The target is a helix-turn-helix domain-containing protein from Micrococcaceae.

Target sequence: MLGVNALRTSILRYLALHPEGATSGAIGRDLDVDYRTVWRYLKEIETQGGVTSEQAEGKGQSDRWRVYKLNVDAREEAIQTYLKFLRGS

Starting nanobody, numbered sequentially along the chain: QVQLQESGGGLVQAGGSLRLTCALSERTDSSWIMGWFRQPPGKEREFVASLFILLGLIHYTDSVKGRFTISRDNAENTLYLQMNSLKTEDTAVYYCAALKYRPGGGSDSPIYWGQGTQVTVSS

Backbone model:
Amino acid sequence: MLGVNALRTSILRYLALHPEGATSGAIGRDLDVDYRTVWRYLKEIETQGGVTSEQAEGKGQSDRWRVYKLNVDAREEAIQTYLKFLRGS
Amino acid sequence: QVQLQESGGGLVQAGGSLRLTCALSERTDSSWIMGWFRQPPGKEREFVASLFILLGLIHYTDSVKGRFTISRDNAENTLYLQMNSLKTEDTAVYYCAALKYRPGGGSDSPIYWGQGTQVTVSS
């Protein structure tokens, strides 16, 4: 029942609580959301710099094995940019 | 250069509703911060509502909470402001605003502004 904004927030909160990172599959299982939906949000967030990812060692090149981590510095910058916007300057 | 064009303003009686539309000249994605501001007669421009889908953030100024709803369409180039239970104090020129967040440049990114649409609420 999560909306688009709520699911993105849940994924980012999940990664904040898991600094070692997580795969889209792990996030999907824990949030009870289809992993393909999680993967699409993670790719978008990664493109915008909100998360980073690495291929898991000893696994193939499948996106199922990519481990995503919150990019803390970029997240803080994004929050500060939003606060600037609210001030209109 | 991103261009924003507001529409949907006009004259409405207190208690009425209007929906403002902002058309953007480019497709947008979740990295765009988008919102509405207004300038009441004789006053400075003030914040009304905003959204930032990348971080899941939506905010309203206190005087419009529960009456106004910000949204955008799935094609990501149109922003809306649904205004219900309008009051004479809501009379203002309403401006659409947008900012593209980019890592490393976000705090210096310019805000793009529309030209404004007049909303007049009569008692």
């Amino acid at each position: 029942m999560l909306g688009v904004n709520a699911l993105r927030t849940s994924i980012l909160r999940y990664l904040a609580l898991h600094p070692e990172g997580a795969t889209s599959g792990a996030i999907g299982r824990d949030l009870d959301v289809d992993y393909r939906t999680v993967w699409r949000y993670l790719k978008e967030i990664e493109t915008q710099g909100g998360v980073t990812s690495e291929q898991a060692e000893g696994k193939g090149q499948s996106d199922r094995w990519r481990v995503y981590k919150l990019n803390v510095d970029a997240r803080e910058e994004a929050i500060q940019t939003y606060l600037k916007f609210l001030r209109g300057s | 250069q991103v261009q924003l064009q507001e529409s949907g303003g006009g004259l409405v009686q207190a208690g009425g509703s209007l929906r403002l539309t902002c058309a953007l000249s480019e497709r947008t994605d979740s990295s765009w911060i988008m919102g509405w501001f207004r300038q009441p007669p004789g006053k400075e421009r003030e914040f009304v509502a905003s959204l930032f889908i990348l971080l899941g953030l939506i905010h309203y100024t206190d005087s419009v909470k529960g009456r106004f709803t910000i949204s955008r369409d799935n094609a990501e180039n149109t922003l809306y402001l649904q205004m219900n239970s309008l009051k004479t104090e809501d009379t203002a020129v309403y401006y659409c605003a947008a900012l593209k967040y980019r890592p490393g440049g976000g705090s210096d990114s310019p805000i793009y502004w529309g030209q404004g649409t007049q909303v007049t609420v009569s008692s």

All structures and outcomes here are computed predictions; binding has not been measured.

The first candidate, S30Y+M34W+S50L+G56S, is predicted to weaken binding. In the starting binder, S50 of CDR2 hydrogen-bonds to target Y82 and lies against Y82 and F85, while the other replaced residues only graze the target. Leucine cannot make that bond and may crowd the site, but the candidate has no reliable pose to confirm this.

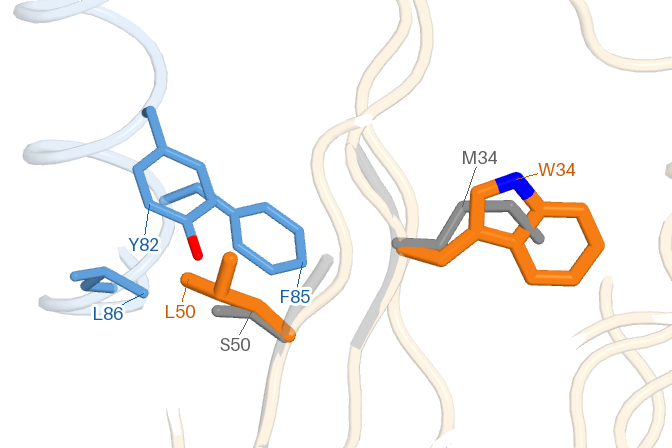
S50L+M34W overlaid on the earlier pose, with old side chains gray, new ones orange and target Y82, F85 and L86 blue. In every panel, a dashed line is a polar contact in that particular model; only those that persist from model to model count as bonds in the text.

For L51I+A97E+L99S, the predicted effect is negative. Binder A97 and L99 in CDR3 originally cover target F85, with L99 also reaching T81. Charged and small polar side chains plausibly suit this aromatic ring less well, although their placement is uncertain.

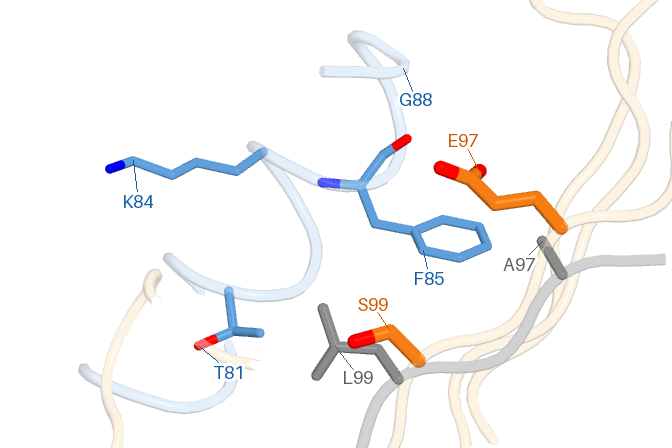
A97E+L99S beside target T81, K84, F85 and G88.

L99E+D108S leaves predicted binding about the same, and the starting design remains the current lead. Binder E99 keeps the contact with target F85, perhaps through its methylene groups, but gives up T81. S108 loses a marginal contact with target K84. Neither lost contact appears essential.

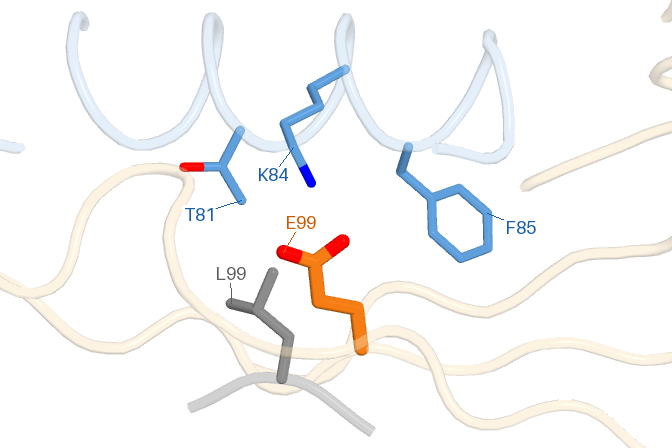
L99E near target T81, K84 and F85.

With D29K+L99M+S107F, predicted binding is weaker. The replacements affect the packing of binder L99 on target T81 and F85, and the residue whose backbone bonds to target K84, S107. No dependable complex emerges, so the cause is unresolved.

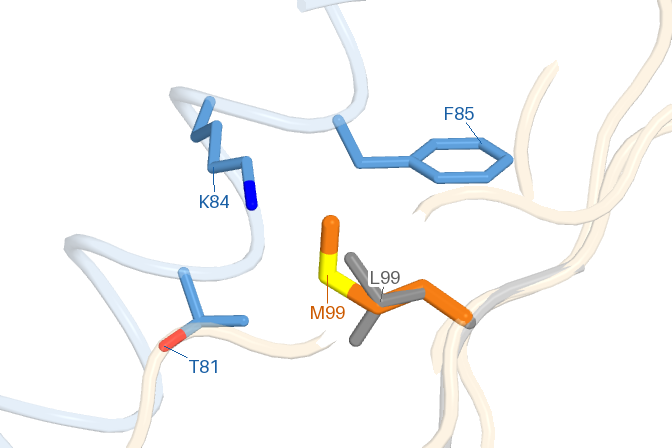
L99M overlaid on the earlier pose, with target T81, K84 and F85.

F52Y+I53S+L57S+P103E has a negative predicted effect. In the current lead, F52 rests against target A78 and Y82, and binder L57 also meets Y82. Every replacement adds polarity, which may disrupt this hydrophobic cluster or its surroundings, but the new binding mode is uncertain.

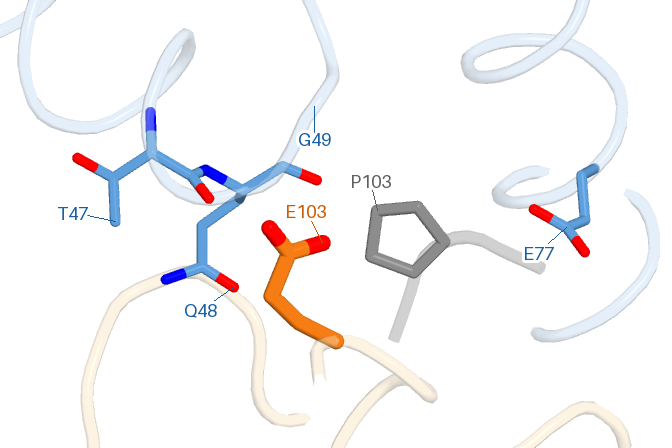
P103E overlaid on the earlier pose, near target Q48, G49 and E77.

L54W+Y101F is predicted to strengthen binding and becomes the current lead. Where binder L54 only skims the surface, W54 spreads across target Q48, G50, A74, R75 and A78, and its backbone bonds to R8. The large indole seems to fill space beside small target residues that leucine leaves open. Binder F101 retains packing on target E77, A78 and T81 but loses the tyrosine's hydrogen bonds to E77 and the A74 backbone. Elsewhere, binder I58 gains target V4, and binder S107 loses its bond to K84. The two replacements' contributions cannot be separated.

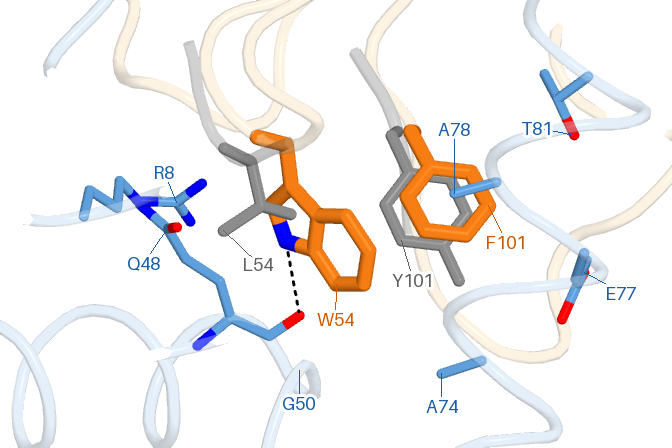
L54W+Y101F among target R8, Q48, G50, A74, E77, A78 and T81.

Under S30R+L99P+F101H+I111V, the modelled interface deteriorates sharply. In the current lead, L99, F101 and I111 together cover the target from E77 to G88, and binder S30 bonds to target Q48. Proline may distort CDR3 while histidine and valine reduce its nonpolar surface, though no trustworthy pose shows this.

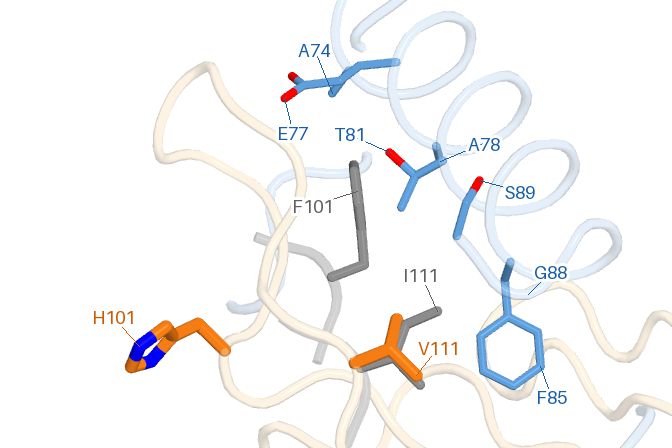
F101H+I111V overlaid on the earlier pose, along target E77, A78, T81, F85 and G88.

Predicted binding is much weaker for S30M+S50Y+G106Y+S107A. Before replacement, binder S30, S50 and the G106 backbone hydrogen-bond to target Q48, Y82 and E77, respectively. The candidate cannot be placed reliably; tyrosine may be too bulky at 50 or restrict the loop at 106.

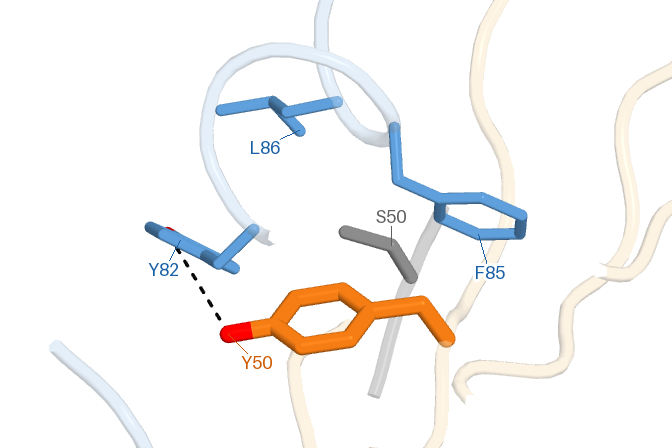
S50Y beside target Y82, F85 and L86.

W54L+L99R+F101Y is predicted to weaken binding. Binder L54 keeps only target Q48 from the tryptophan's broad footprint. Y101 recovers its bonds to target A74 and E77, and binder R99 touches target F85 while bonding to the S89 backbone. These polar gains apparently fail to offset the lost packing.

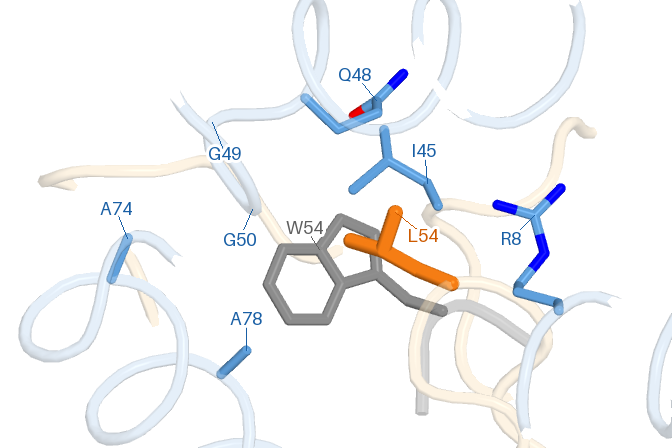
W54L near target R8, Q48, G50, A74 and A78.

The predicted effect of S30E+I53E+S107D is positive, and all three are carried forward. Binder E30 preserves the hydrogen bond to target Q48 and adds packing on R8, despite lying near the like-charged target E44. Binder E53 keeps its backbone bond to R8, while D107 makes no stable contact. Added negative charge near the target arginine may help, although no salt bridge appears there.

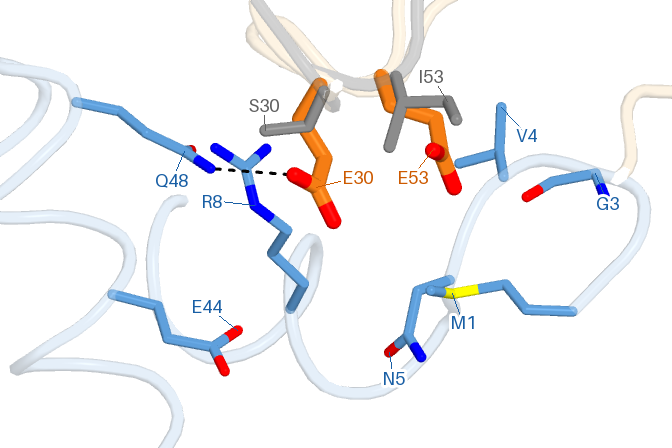
S30E+I53E around target N5, R8, E44 and Q48.

With S31I+F101L, the modelled interface deteriorates. Binder I31 settles against target Q48, but L101 loses target E77 while retaining A78 and T81. Binder E30 and W54 both lose hydrogen bonds to Q48, and W54 trades target A74 for R8. Either crowding around Q48 or removal of the aromatic ring could be responsible.

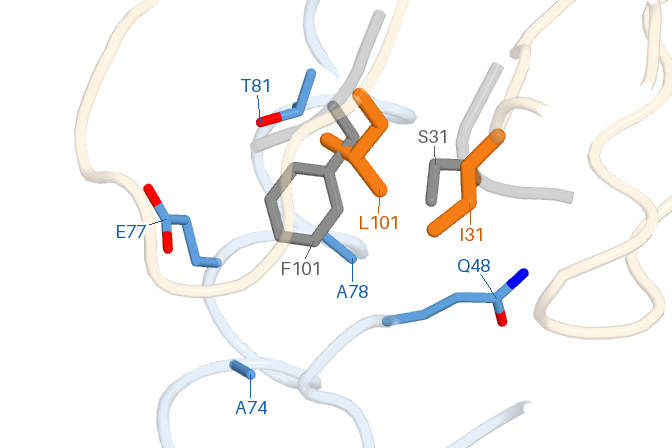
S31I+F101L with target Q48, E77, A78 and T81.

G35I+G105A is neutral for predicted binding and is not retained. Binder I35 packs against target F85, which glycine hardly reaches, but binder S50 loses that same contact, suggesting that packing is merely redistributed. A105 stays peripheral to target E77.

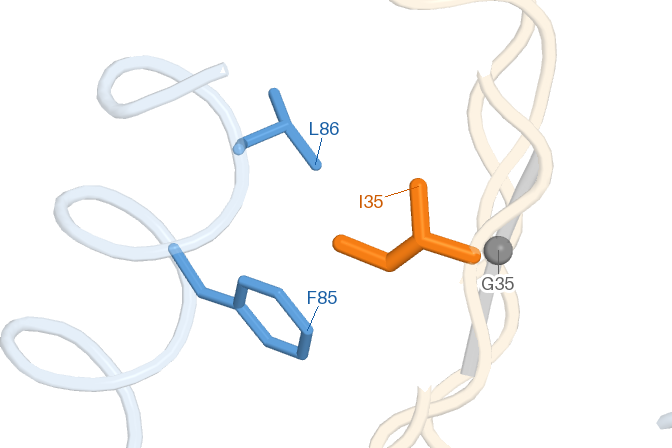
G35I beside target F85 and L86.

For G35I+D108S, predicted binding is essentially unchanged, so the current lead stands. I35 meets target F85 and L86, while binder F37 and S50 lose F85, again suggesting an exchange. Binder position 108 has no stable contact with either side chain.

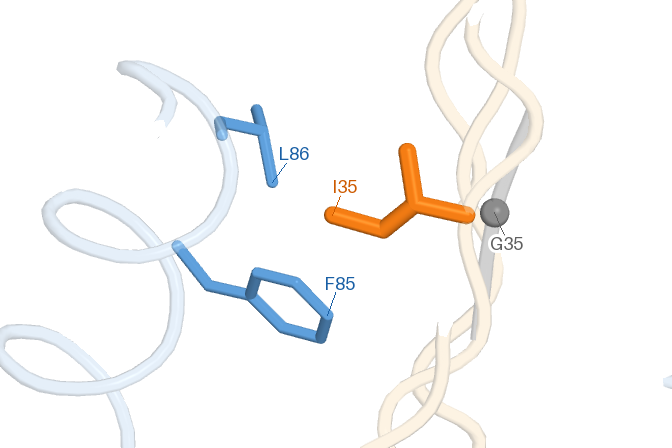
G35I with target F85 and L86.

With G35I+S50V+G56S+A97P, the modelled interface improves, making this the current lead. Binder I35 now contacts both target Y82 and F85, with binder V50 against the former and P97 against the latter. The hydrogen bonds from binder S50 and H59 to Y82 disappear, so nonpolar enclosure of these rings seems an acceptable substitute. Binder S56 adds a hydrogen bond and packing to target T9, and framework residues F37, R45 and W113 engage target S89. Because G35I brings no gain in its earlier pairings, the benefit probably depends on its partners here.

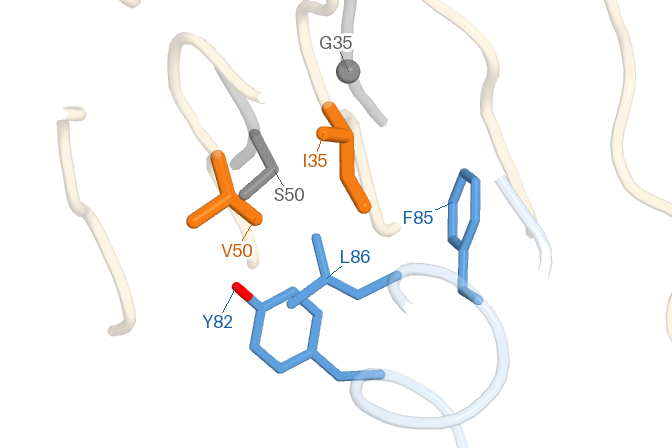
G35I+S50V beside target Y82, F85 and L86.

F52Y+P103R has a strongly negative predicted effect. In the current lead, F52 lies against target A78, while binder P103 only brushes the surface. The added hydroxyl may be poorly accommodated, or losing proline may loosen CDR3; without a credible pose, both remain conjecture.

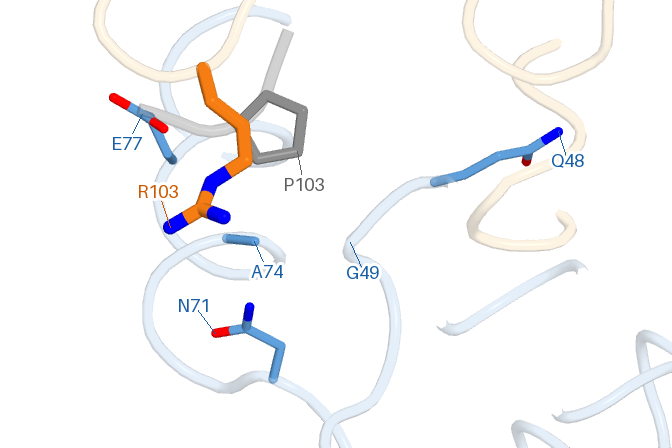
P103R near target Q48, G49, A74 and E77.

The reversion W54L+F101Y is predicted to weaken binding greatly. It removes the indole that bonds to the target Q48 backbone and spans G49, G50, A74, R75 and A78, and it restores a hydroxyl at binder position 101. No reliable complex remains, supporting the importance of W54 and F101 as a pair.

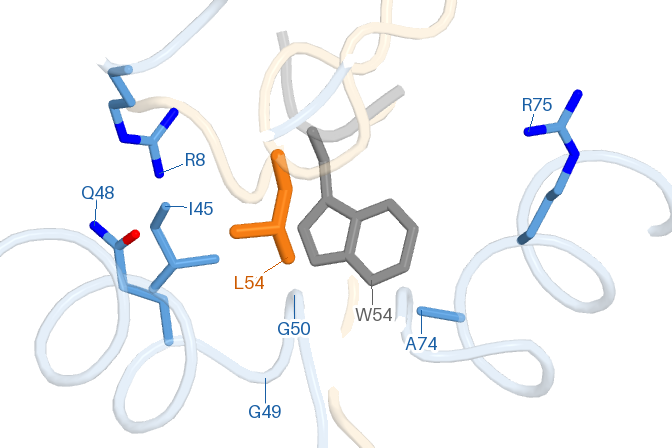
W54L among target Q48, G49, G50, A74 and R75.

For I33P+I35G+W54L+F101Y, predicted binding is far weaker. Beyond the same reversion, this removes the CDR1 isoleucines that cover target Y82 and F85, and the pose is again uncertain. Since the reversion is already very damaging, any additional cost is unknown.

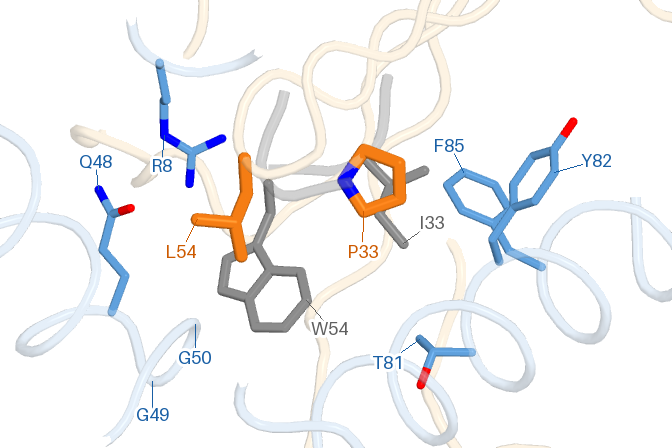
I33P+W54L overlaid on the earlier pose, with target Q48, G50, T81, Y82 and F85.

S31R+S56V+I58L makes little difference to predicted binding and is not adopted. Binder V56 exchanges the hydrogen bond to target T9 for added packing on L12, which may compensate. Binder L58 preserves the contact with target V4, and binder R31 leans against target Q48.

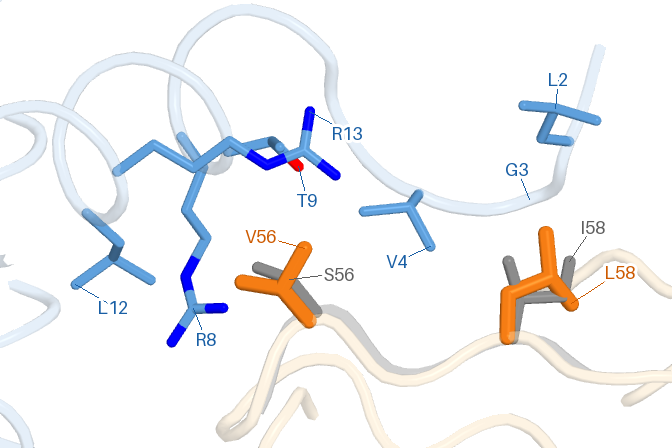
S56V+I58L near target V4, T9 and L12.

Under D29L+L99M+G104A, the modelled interface deteriorates markedly. Binder M99 adds target T81 to its F85 contact, but binder A104 loses the backbone bond to target E77, possibly because that loop shape needs glycine. Binder L29 has no stable contact, and the salt bridge to target K84 shifts from binder D107 to D108. No single replacement can be assigned the loss.

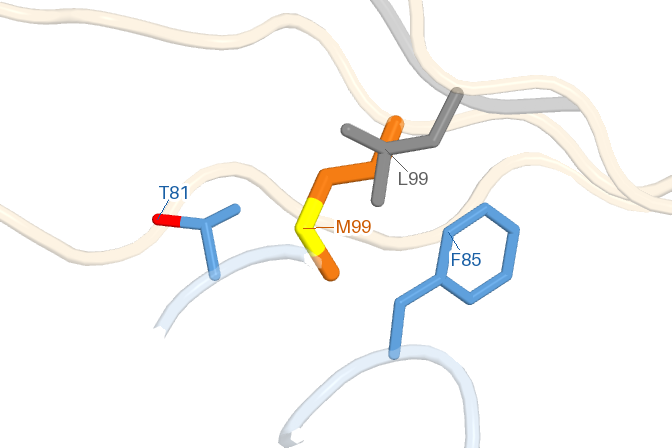
L99M beside target T81 and F85.

The best design carries S30E+G35I+S50V+I53E+L54W+G56S+A97P+Y101F+S107D. Its interface is confidently modelled, and its predicted binding is much stronger than that of the starting nanobody.

Final sequence: QVQLQESGGGLVQAGGSLRLTCALSERTDESWIMIWFRQPPGKEREFVAVLFEWLSLIHYTDSVKGRFTISRDNAENTLYLQMNSLKTEDTAVYYCPALKFRPGGGDDSPIYWGQGTQVTVSS

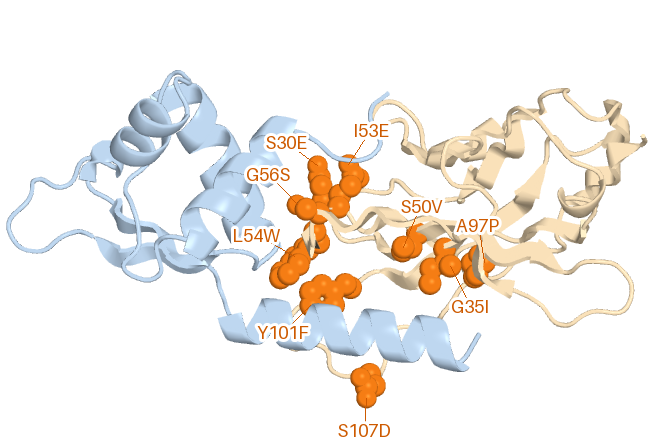
The final complex, with the target pale blue, the binder pale orange and side chains that differ from the start as orange spheres.

The predictions favor a binder that covers the target helix from A74 to L86 with hydrophobic side chains. Target Y82 and F85 are surrounded by binder I33, I35, V50, L57, P97, L99 and I111, while framework F37 and F47 cover target L86. Around target A78, the favored arrangement combines binder F52 and L55 with the aromatic pair W54 and F101, which has the clearest support of any change.

At the edges, the predictions favor polar partners: binder E30 by target R8 and Q48, the G104 backbone at target E77, and D107 at target K84. Serine or valine appears to serve at binder position 56, beside target T9.

They disfavor reverting W54 and F101 together. Candidates with leucine or tyrosine at binder position 50, tyrosine at 52, a charge at 103, leucine or histidine at 101, or alanine at 104 also fare worse, and none that replaces L99 improves on the current lead. These cautions are tentative, because each replacement is tested alongside others.